# Mutating a minibinder against a bacterial M20 family metallo-hydrolase

The target was a bacterial metallo-hydrolase of the M20 family.

Target sequence: MKTEHVALTNKVIELLKQLIEIPSLSGEENKTASHIADFLKKEGIESKRKLNNVWAYNRNYDSAKKTILLNSHHDTVKPNSGWTYDPFKATVENGKLIGLGSCDAGASLVSLLAAFFYFYNQKNLKYNLIFSATAEEETTGENSIRAVLPDLEPFDFAIVGEPTGMEMAIAEKGLIVLNCQANGVSGHAARGNGINAITKAIEDINWFTNYSFPKESKVLGPVRMSVTGINGGIQHNVIPDKCTFLVDIRSTDAYTNSEILEIIKKNISSDIVRASDNLNPTSVPENHILVETAKKLNVPRFASPTMSDQAQINKPSVKMGAGLSERSHTADEFVYLSEIEDGVEKYIHLLEKIL

Starting binder sequence: RIPPDASEEQVEAYLAQAEELLRLLEEDNPALAAELADMIADVRRRGNSGRGYARFLNRFVARHERSARERAEERRRERR

This is the structural model for those sequences.
Amino acid sequence: MKTEHVALTNKVIELLKQLIEIPSLSGEENKTASHIADFLKKEGIESKRKLNNVWAYNRNYDSAKKTILLNSHHDTVKPNSGWTYDPFKATVENGKLIGLGSCDAGASLVSLLAAFFYFYNQKNLKYNLIFSATAEEETTGENSIRAVLPDLEPFDFAIVGEPTGMEMAIAEKGLIVLNCQANGVSGHAARGNGINAITKAIEDINWFTNYSFPKESKVLGPVRMSVTGINGGIQHNVIPDKCTFLVDIRSTDAYTNSEILEIIKKNISSDIVRASDNLNPTSVPENHILVETAKKLNVPRFASPTMSDQAQINKPSVKMGAGLSERSHTADEFVYLSEIEDGVEKYIHLLEKIL
Amino acid sequence: RIPPDASEEQVEAYLAQAEELLRLLEEDNPALAAELADMIADVRRRGNSGRGYARFLNRFVARHERSARERAEERRRERR
Repeated sequence: MKTEHVALTNKVIELLKQLIEIPSLSGEENKTASHIADFLKKEGIESKRKLNNVWAYNRNYDSAKKTILLNSHHDTVKPNSGWTYDPFKATVENGKLIGLGSCDAGASLVSLLAAFFYFYNQKNLKYNLIFSATAEEETTGENSIRAVLPDLEPFDFAIVGEPTGMEMAIAEKGLIVLNCQANGVSGHAARGNGINAITKAIEDINWFTNYSFPKESKVLGPVRMSVTGINGGIQHNVIPDKCTFLVDIRSTDAYTNSEILEIIKKNISSDIVRASDNLNPTSVPENHILVETAKKLNVPRFASPTMSDQAQINKPSVKMGAGLSERSHTADEFVYLSEIEDGVEKYIHLLEKIL
Repeated sequence: RIPPDASEEQVEAYLAQAEELLRLLEEDNPALAAELADMIADVRRRGNSGRGYARFLNRFVARHERSARERAEERRRERR
């Protein structure tokens, strides 16, 4: 490993130890946000802040160039009851760094920051770099990257740091949740007058169950729709005028979530009382520079079962970072110090082929 | 093509290579040896769960094997 990479690796390991010792539960990240901003300032880097999100541009930023976003989050989940180590104390044992957020996503965050430092002062890069440390990722909160995106300078694609063993996740499914209501006209069951809302709901439920979207993602497969709840009726002798049902939709990069909603609206008669549609699918084209570079470097690529800040980014992106996803949200979470070293090396090697 | 998890045969091969590296490191780099021993134990404890554990171990071994072998050879020459 080059001497400069060793120095960068050691510097960001110390930062991660400090971040572990500052509680940063989702929505309560003000102190880690301040610590990251102060760390950047100490390194001679001016940063910007909105809420608990911190970001910075490389020194030779040029608005005429394309831009890469390097993003990871600094918030953590609550420690579960299984913890045996102090989750807020950075403990090193046999090359393990044990602490809450060490793996998810602290190791990725600080490894991306090391790569940002490596390129920060370089001139004649093909792309600008933005580094961002974001809040509320674990809760997909409104004060997360979502709040920052309008204030960022335009970027063309992103690398999102999450524990993947430095393998590249090239796709994630999105999620739409619908609360639907079928409407009818009440009447007496013996007379058959009225319009039965349960029957109307069943017509729409049959559509959800049987419809196949014509386009299918090569990597993520088909959009899948499932009706997961239904409620209607009051009395056996009364035709109900209302029936509600719940739909879970696993979206893919073959459609935007908006396109899926428009298809649904055209094909059902029920009201969509509420739609949660802000968790977008992500995918990067097979010929994208990130994917082509990963192939040249023999970096394995996969479709990720988990969501990340990618779901809120409407640009091509991959998920890639130090640590292993199997450790996320587990008691006595840890990362090997050598995984951070590997992460720093691999981020720099990947970006050297692109910049 | 998205690669599958490591096979049982691949995991056992990775472990064998890791144990050989461990023997080379124990004298020359006890801190790295302790880390490697923990990684080996971690892979054995988890078995076939999780595709990343065995693959990371393999990358760790590949990274350190050349340097460890060269140092072991140097030590043998010094003892002659």

Every structure and binding outcome described here was predicted by computation, and none was measured.

## Trial 1: Y53→M

With Y53→M, in its third helix, the design was expected to be a stronger binder than the starting sequence, and it became the incumbent. The tyrosine had rested against target L324. Methionine kept that contact and also reached target Y336, while binder E35 gained a contact with the same residue. A flexible, nonpolar chain probably fitted between the leucine and the aromatic ring more easily than a rigid phenol did.

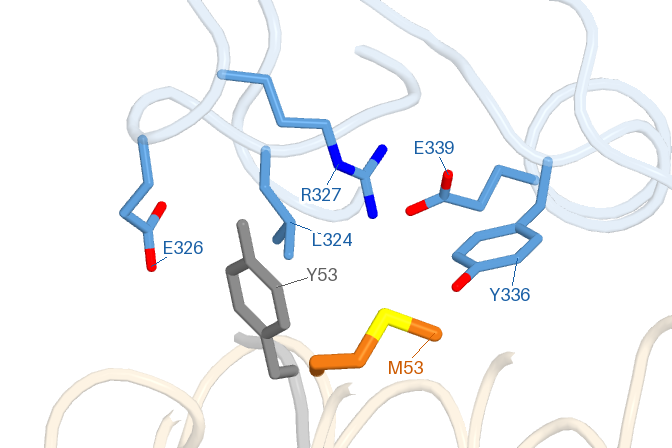
The Y53→M mutation, with the old side chain in gray, the new one in orange, and target L324, E326, R327, Y336 and E339 in blue. In every panel, a dashed line is a polar contact in that particular model; the discussion ignores those that don't recur across predictions.

## Trial 2: I2→D and R63→Y

Together, I2→D in the N-terminal loop and R63→Y in helix 3 were predicted to be severely damaging, and both were discarded. In the incumbent, binder I2 lay against target R301, F302 and A303, and binder R63 formed salt bridges with target E341 and D342.

The variant could not be placed reliably on the target, so it offered no new contacts to interpret. Aspartate put a charge where a hydrophobic chain had been, and tyrosine removed a positive charge from beside an acidic patch. Either could have been costly, but their effects were not separated.

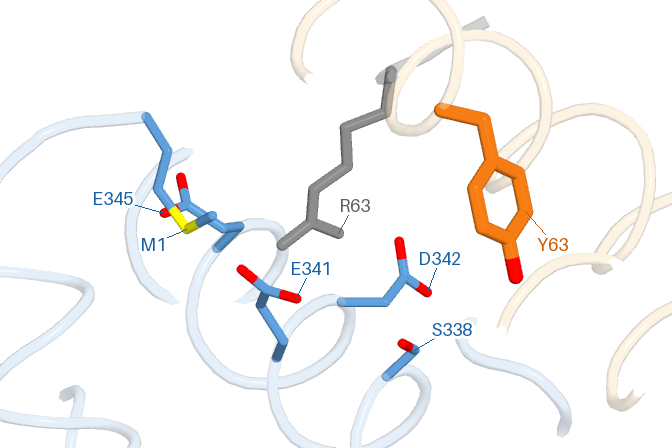
R63→Y, with the variant laid onto the earlier design's pose, near target S338, E341, D342 and E345.

## Trial 3: F56→S

The helix 3 mutation F56→S scored far below the incumbent and was rejected. The phenylalanine had lain across target S338, E339 and D342, and with serine in its place the prediction gave no dependable binding arrangement.

Although those target residues are polar, their carbon atoms offer a surface that a broad ring can cover. Serine was presumably too small to do so, whatever hydrogen bonds it might have offered. Because it was the only mutation, the loss could be assigned to position 56.

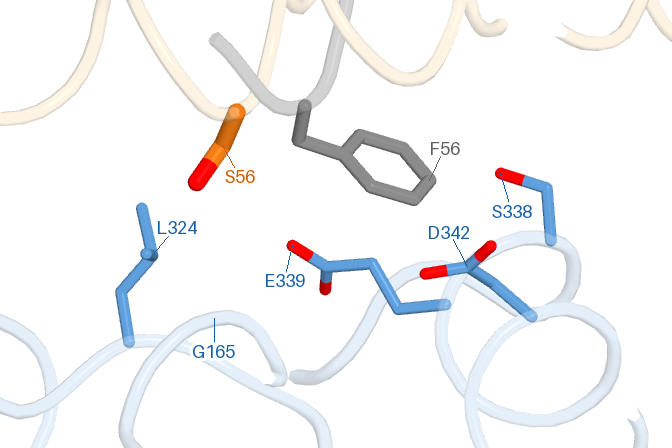
F56→S among target G165, L324, S338, E339 and D342.

## Trial 4: P3→R and D38→S

Combining P3→R in the N-terminal loop with D38→S in helix 2 was predicted to be beneficial, and both joined M53 in the new incumbent. The proline had touched only target P300. Arginine retained that contact, extended to target F302 and formed a salt bridge with target E167, while its backbone hydrogen-bonded to the backbone of target R301. Neighboring binder I2 lost its contact with F302.

At position 38, aspartate had formed a salt bridge with target K96 and had touched and hydrogen-bonded to target Y336. Serine gave up the lysine but stayed against Y336, bonding to it through both side chain and backbone. The richer contacts of R3 offered a plausible explanation for the gain, although neither mutation was tested alone.

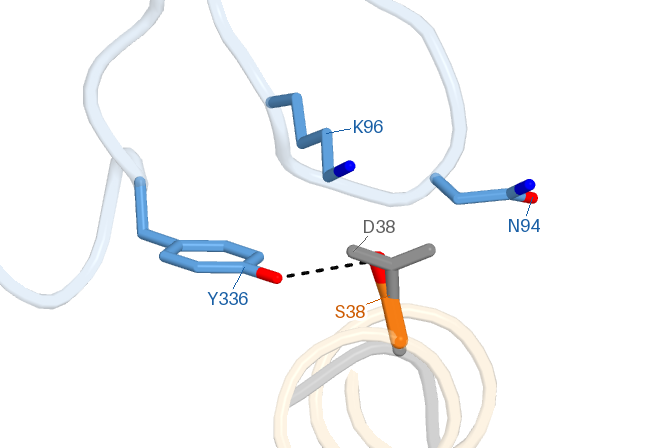
D38→S beside target N94, K96 and Y336.

## Trial 5: S38→T and R55→K

A variant carrying S38→T in helix 2 and R55→K in helix 3 was expected to be a weaker binder, so the incumbent stood. Threonine leaned against target K96 and lost the contact and hydrogen bonds that serine had made with target Y336. Lysine preserved the salt bridge to target E167, but without the close packing of arginine.

Elsewhere, binder R3 lost target P300, binder E35 traded target Y336 for N94, and binder R46 gained a salt bridge with target E326. These conservative mutations thus seemed to loosen the fit around Y336 and E167, though the share of each remained unknown.

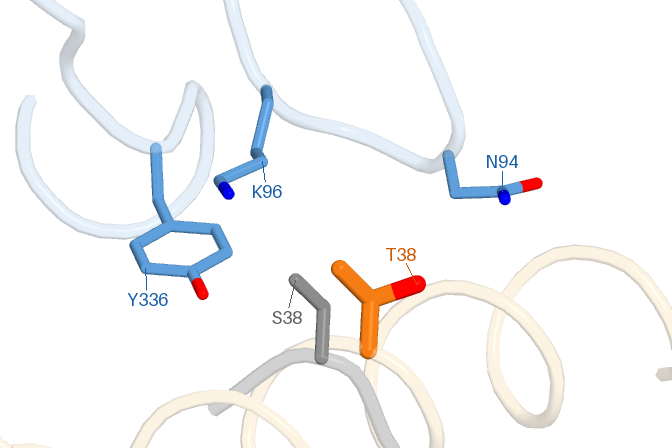
S38→T with target N94, K96 and Y336.

## Trial 6: R1→Q and A18→G

The pairing of R1→Q at the N-terminus with A18→G in helix 1 was predicted to be neutral and was not carried forward. Binder R1 had used its backbone to hydrogen-bond to target R301, whereas glutamine bonded to target E286. Position 18 had no lasting contact with the target as either alanine or glycine. One peripheral hydrogen bond may simply have replaced another, and the tendency of glycine to destabilize helices had no evident cost.

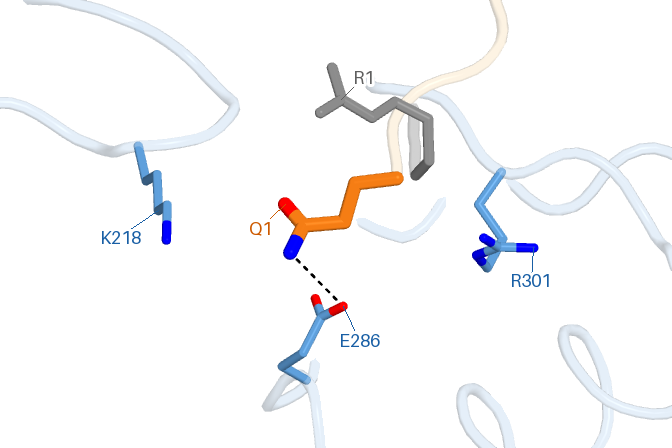
R1→Q near target K218, E286 and R301.

## Trial 7: R1→Q and P30→E

When R1→Q was accompanied by P30→E in helix 2, the design scored about level with the incumbent, which was retained. The backbone hydrogen bond from binder position 1 to target R301 disappeared, and the glutamine only grazed target E286 and R301. Neither proline nor glutamate at position 30 engaged the target consistently. The result suggested that the terminal hydrogen bond contributed little.

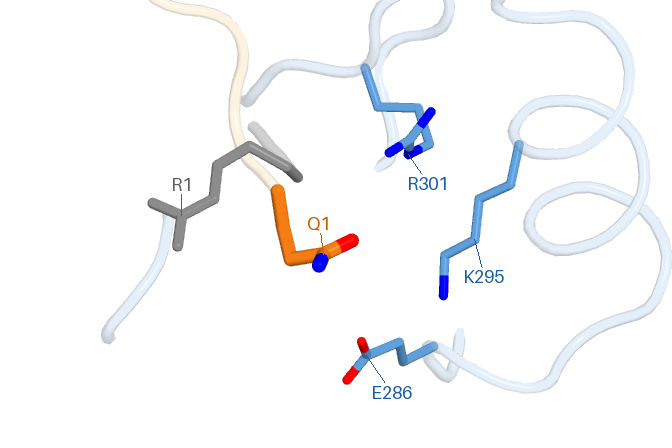
R1→Q alongside target E286, K295 and R301.

## Trial 8: R1→Q

On its own, R1→Q was predicted to be tolerated, with no advantage that would displace the incumbent. This time glutamine made the same backbone hydrogen bond to target R301 as arginine had. Across the variants containing Q1, its contacts shifted while the outcome held steady, as would be expected of a mobile terminus whose positive side chain was dispensable.

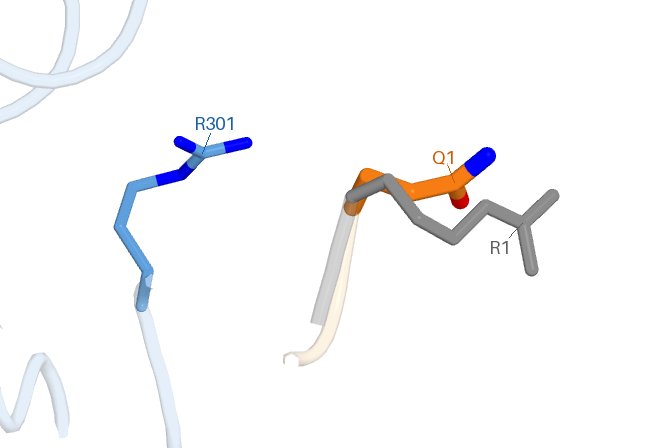
R1→Q next to target R301.

## Trial 9: D42→T and F60→P

The mutations D42→T in helix 2 and F60→P in helix 3 were jointly predicted to be highly deleterious and were dropped. Binder D42 had formed a salt bridge with target K96 and a hydrogen bond with target Y336, while binder F60 had rested on target S338. No trustworthy model of the bound variant emerged.

Proline lacks the amide hydrogen needed within a helix, so it may have distorted the segment bearing binder F56, R59 and R63 as well as removing a ring. Threonine, meanwhile, could not supply the charge of aspartate. The trial did not distinguish between these causes.

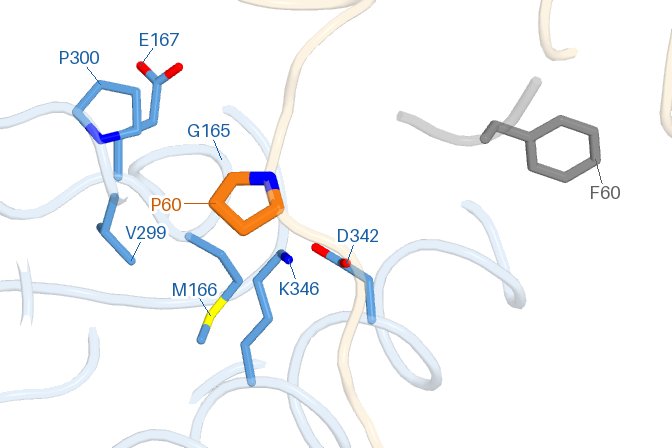
F60→P, with the variant laid onto the earlier design's pose, shown with target G165, M166, E167, P300, D342 and K346.

## Trial 10: L32→M and F60→Y

With L32→M in helix 2 and F60→Y in helix 3, the design was expected to be neither a stronger nor a weaker binder, and the incumbent remained. Leucine had made only glancing contact with target S338, and methionine made none that persisted. Tyrosine sat against S338 as phenylalanine had, although binder F56 lost its own contact with that serine. Position 60 appeared to accept an added hydroxyl when the aromatic ring was preserved.

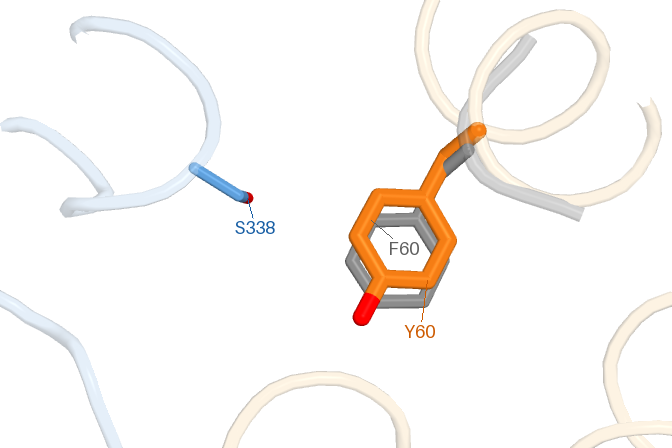
F60→Y beside target S338.

## Trial 11: D42→H

The single mutation D42→H, in helix 2, scored below the incumbent and was set aside. The salt bridge to target K96 and the hydrogen bond to target Y336 both vanished, leaving histidine just brushing target F334 and Y336. Binder I2 regained contact with target F302, but that did not compensate.

A compact carboxylate can pair with a lysine while accepting a hydrogen bond from a tyrosine, and the bulkier, mostly neutral histidine was apparently a poor substitute. Loss of the same charge may have contributed to the outcome of trial 9.

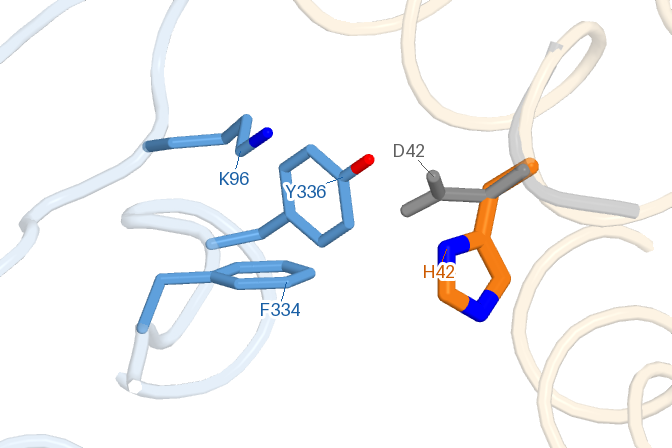
D42→H with target K96, F334 and Y336.

## Trial 12: M39→I

In helix 2, M39→I was predicted to be neutral, and methionine was kept. Both side chains lay against target Y336. With isoleucine, the backbone hydrogen bond from position 39 to that tyrosine was lost, as was a hydrogen bond from binder S38.

Hydrophobic contact with the ring therefore seemed sufficient at position 39. The result also cautioned against explaining trial 5 by a lost S38 hydrogen bond alone.

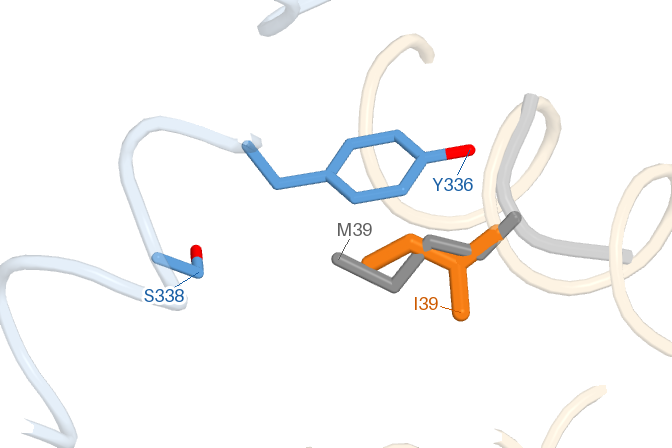
M39→I near target Y336 and S338.

## Trial 13: I2→L

The loop mutation I2→L scored on a par with the incumbent and was not adopted. Isoleucine at this stage nestled against target V219, and leucine kept that contact while also reaching target R301. The site apparently accommodated either branched hydrophobic side chain, and the added contact brought no predicted gain.

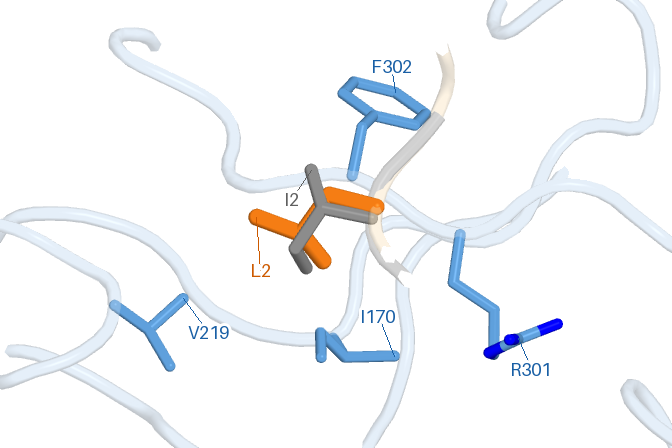
I2→L among target I170, V219, R301 and F302.

## Trial 14: E65→T

E65→T, in helix 3, was predicted to be tolerated without benefit, leaving the incumbent unchanged. Neither glutamate nor threonine maintained contact with the target, which probably explained the indifference. A salt bridge appeared elsewhere, between binder R46 and target E326, but made no discernible difference to the outcome.

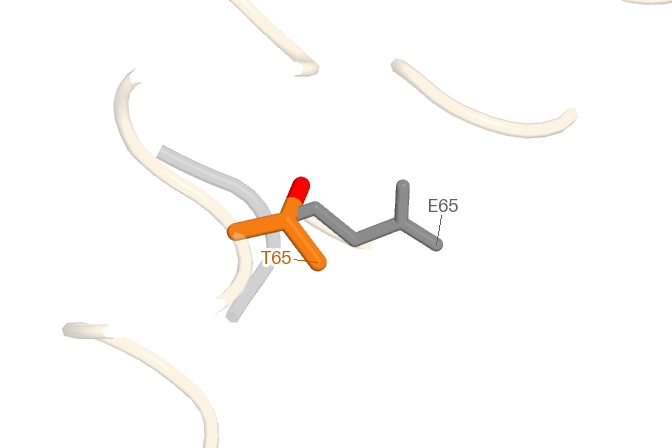
E65→T, with no target residue close enough to be drawn.

## Trial 15: R46→V and R55→G

Introducing R46→V in helix 2 together with R55→G in helix 3 was predicted to be damaging, and neither was retained. Binder R46 had only skimmed target E326, and valine found no regular partner. Binder R55 had lain against target E167 and formed a salt bridge with it, and glycine abolished both interactions. New contacts from binder I2 to target I170 and F302 did not offset the change.

The lost hold on E167 was the more obvious explanation, although both glycine and valine also favor helices less than arginine does.

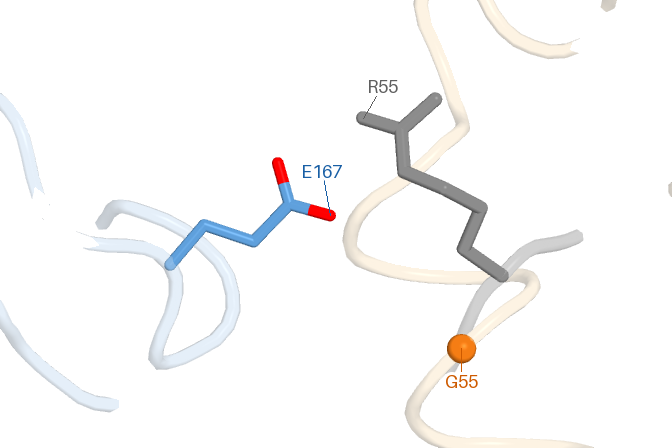
R55→G and target E167.

## Trial 16: R46→N

The design bearing R46→N in helix 2 was expected to bind about as well as the incumbent, which stayed in place. Asparagine lost the marginal contact with target E326 and established no other. The arginine at position 46 thus appeared dispensable. This pointed toward R55→G as the main liability in trial 15, though valine at position 46 was never tested alone.

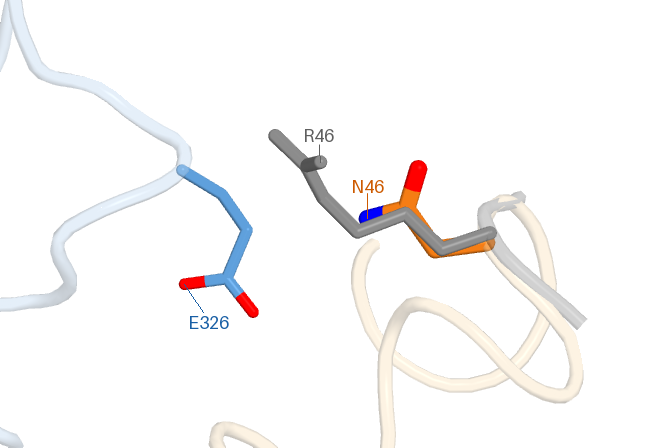
R46→N near target E326.

## The final design

The best design was the incumbent established in trial 4, carrying P3→R, D38→S and Y53→M. It was expected to be a far stronger binder than the starting design, and its interface was predicted with confidence.

Final binder sequence: RIRPDASEEQVEAYLAQAEELLRLLEEDNPALAAELASMIADVRRRGNSGRGMARFLNRFVARHERSARERAEERRRERR

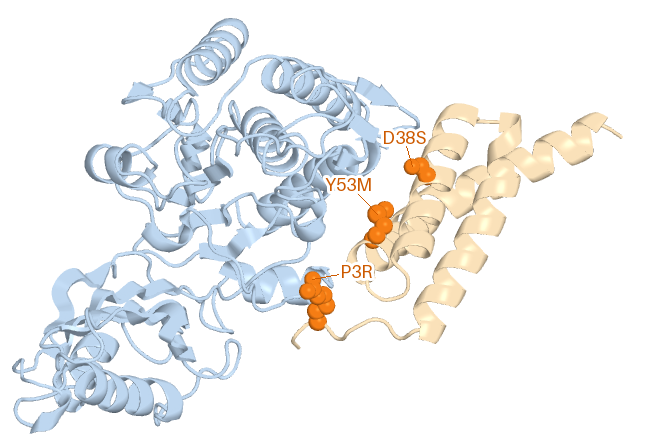
The whole final complex, with the target in pale blue, the binder in pale orange and the side chains that differ from the start as orange spheres.

## What the predictions favored

Along the target helix running from S338 to K346, the predictions favored aromatic rings accompanied by positive charges. Binder F56 was the clearest requirement, and position 60 accepted phenylalanine or tyrosine. Binder R59 and R63 paired with target D342 and E341 respectively, although R59 was never varied and R63 was never varied alone.

Around target Y336, they favored methionine over tyrosine at binder position 53, a hydrophobic methionine or isoleucine at 39, and aspartate at 42 to engage both Y336 and target K96. Serine at 38 belonged to the best combination, on evidence from paired mutations only. Binder E35, also never varied, touched Y336 and hydrogen-bonded to target S338.

Near target E167 and the loop from P300 to F302, the preferred design had arginines at binder positions 3 and 55, with isoleucine or leucine at position 2 against target V219. Binder positions 1, 18, 30, 32, 46 and 65 each tolerated a substitution without gain.

The predictions argued most directly against shrinking binder F56 to serine and replacing D42 with histidine. Paired mutations further cautioned against proline within helix 3, an acidic residue at position 2, threonine at 38, and the loss of arginine at 55 or 63.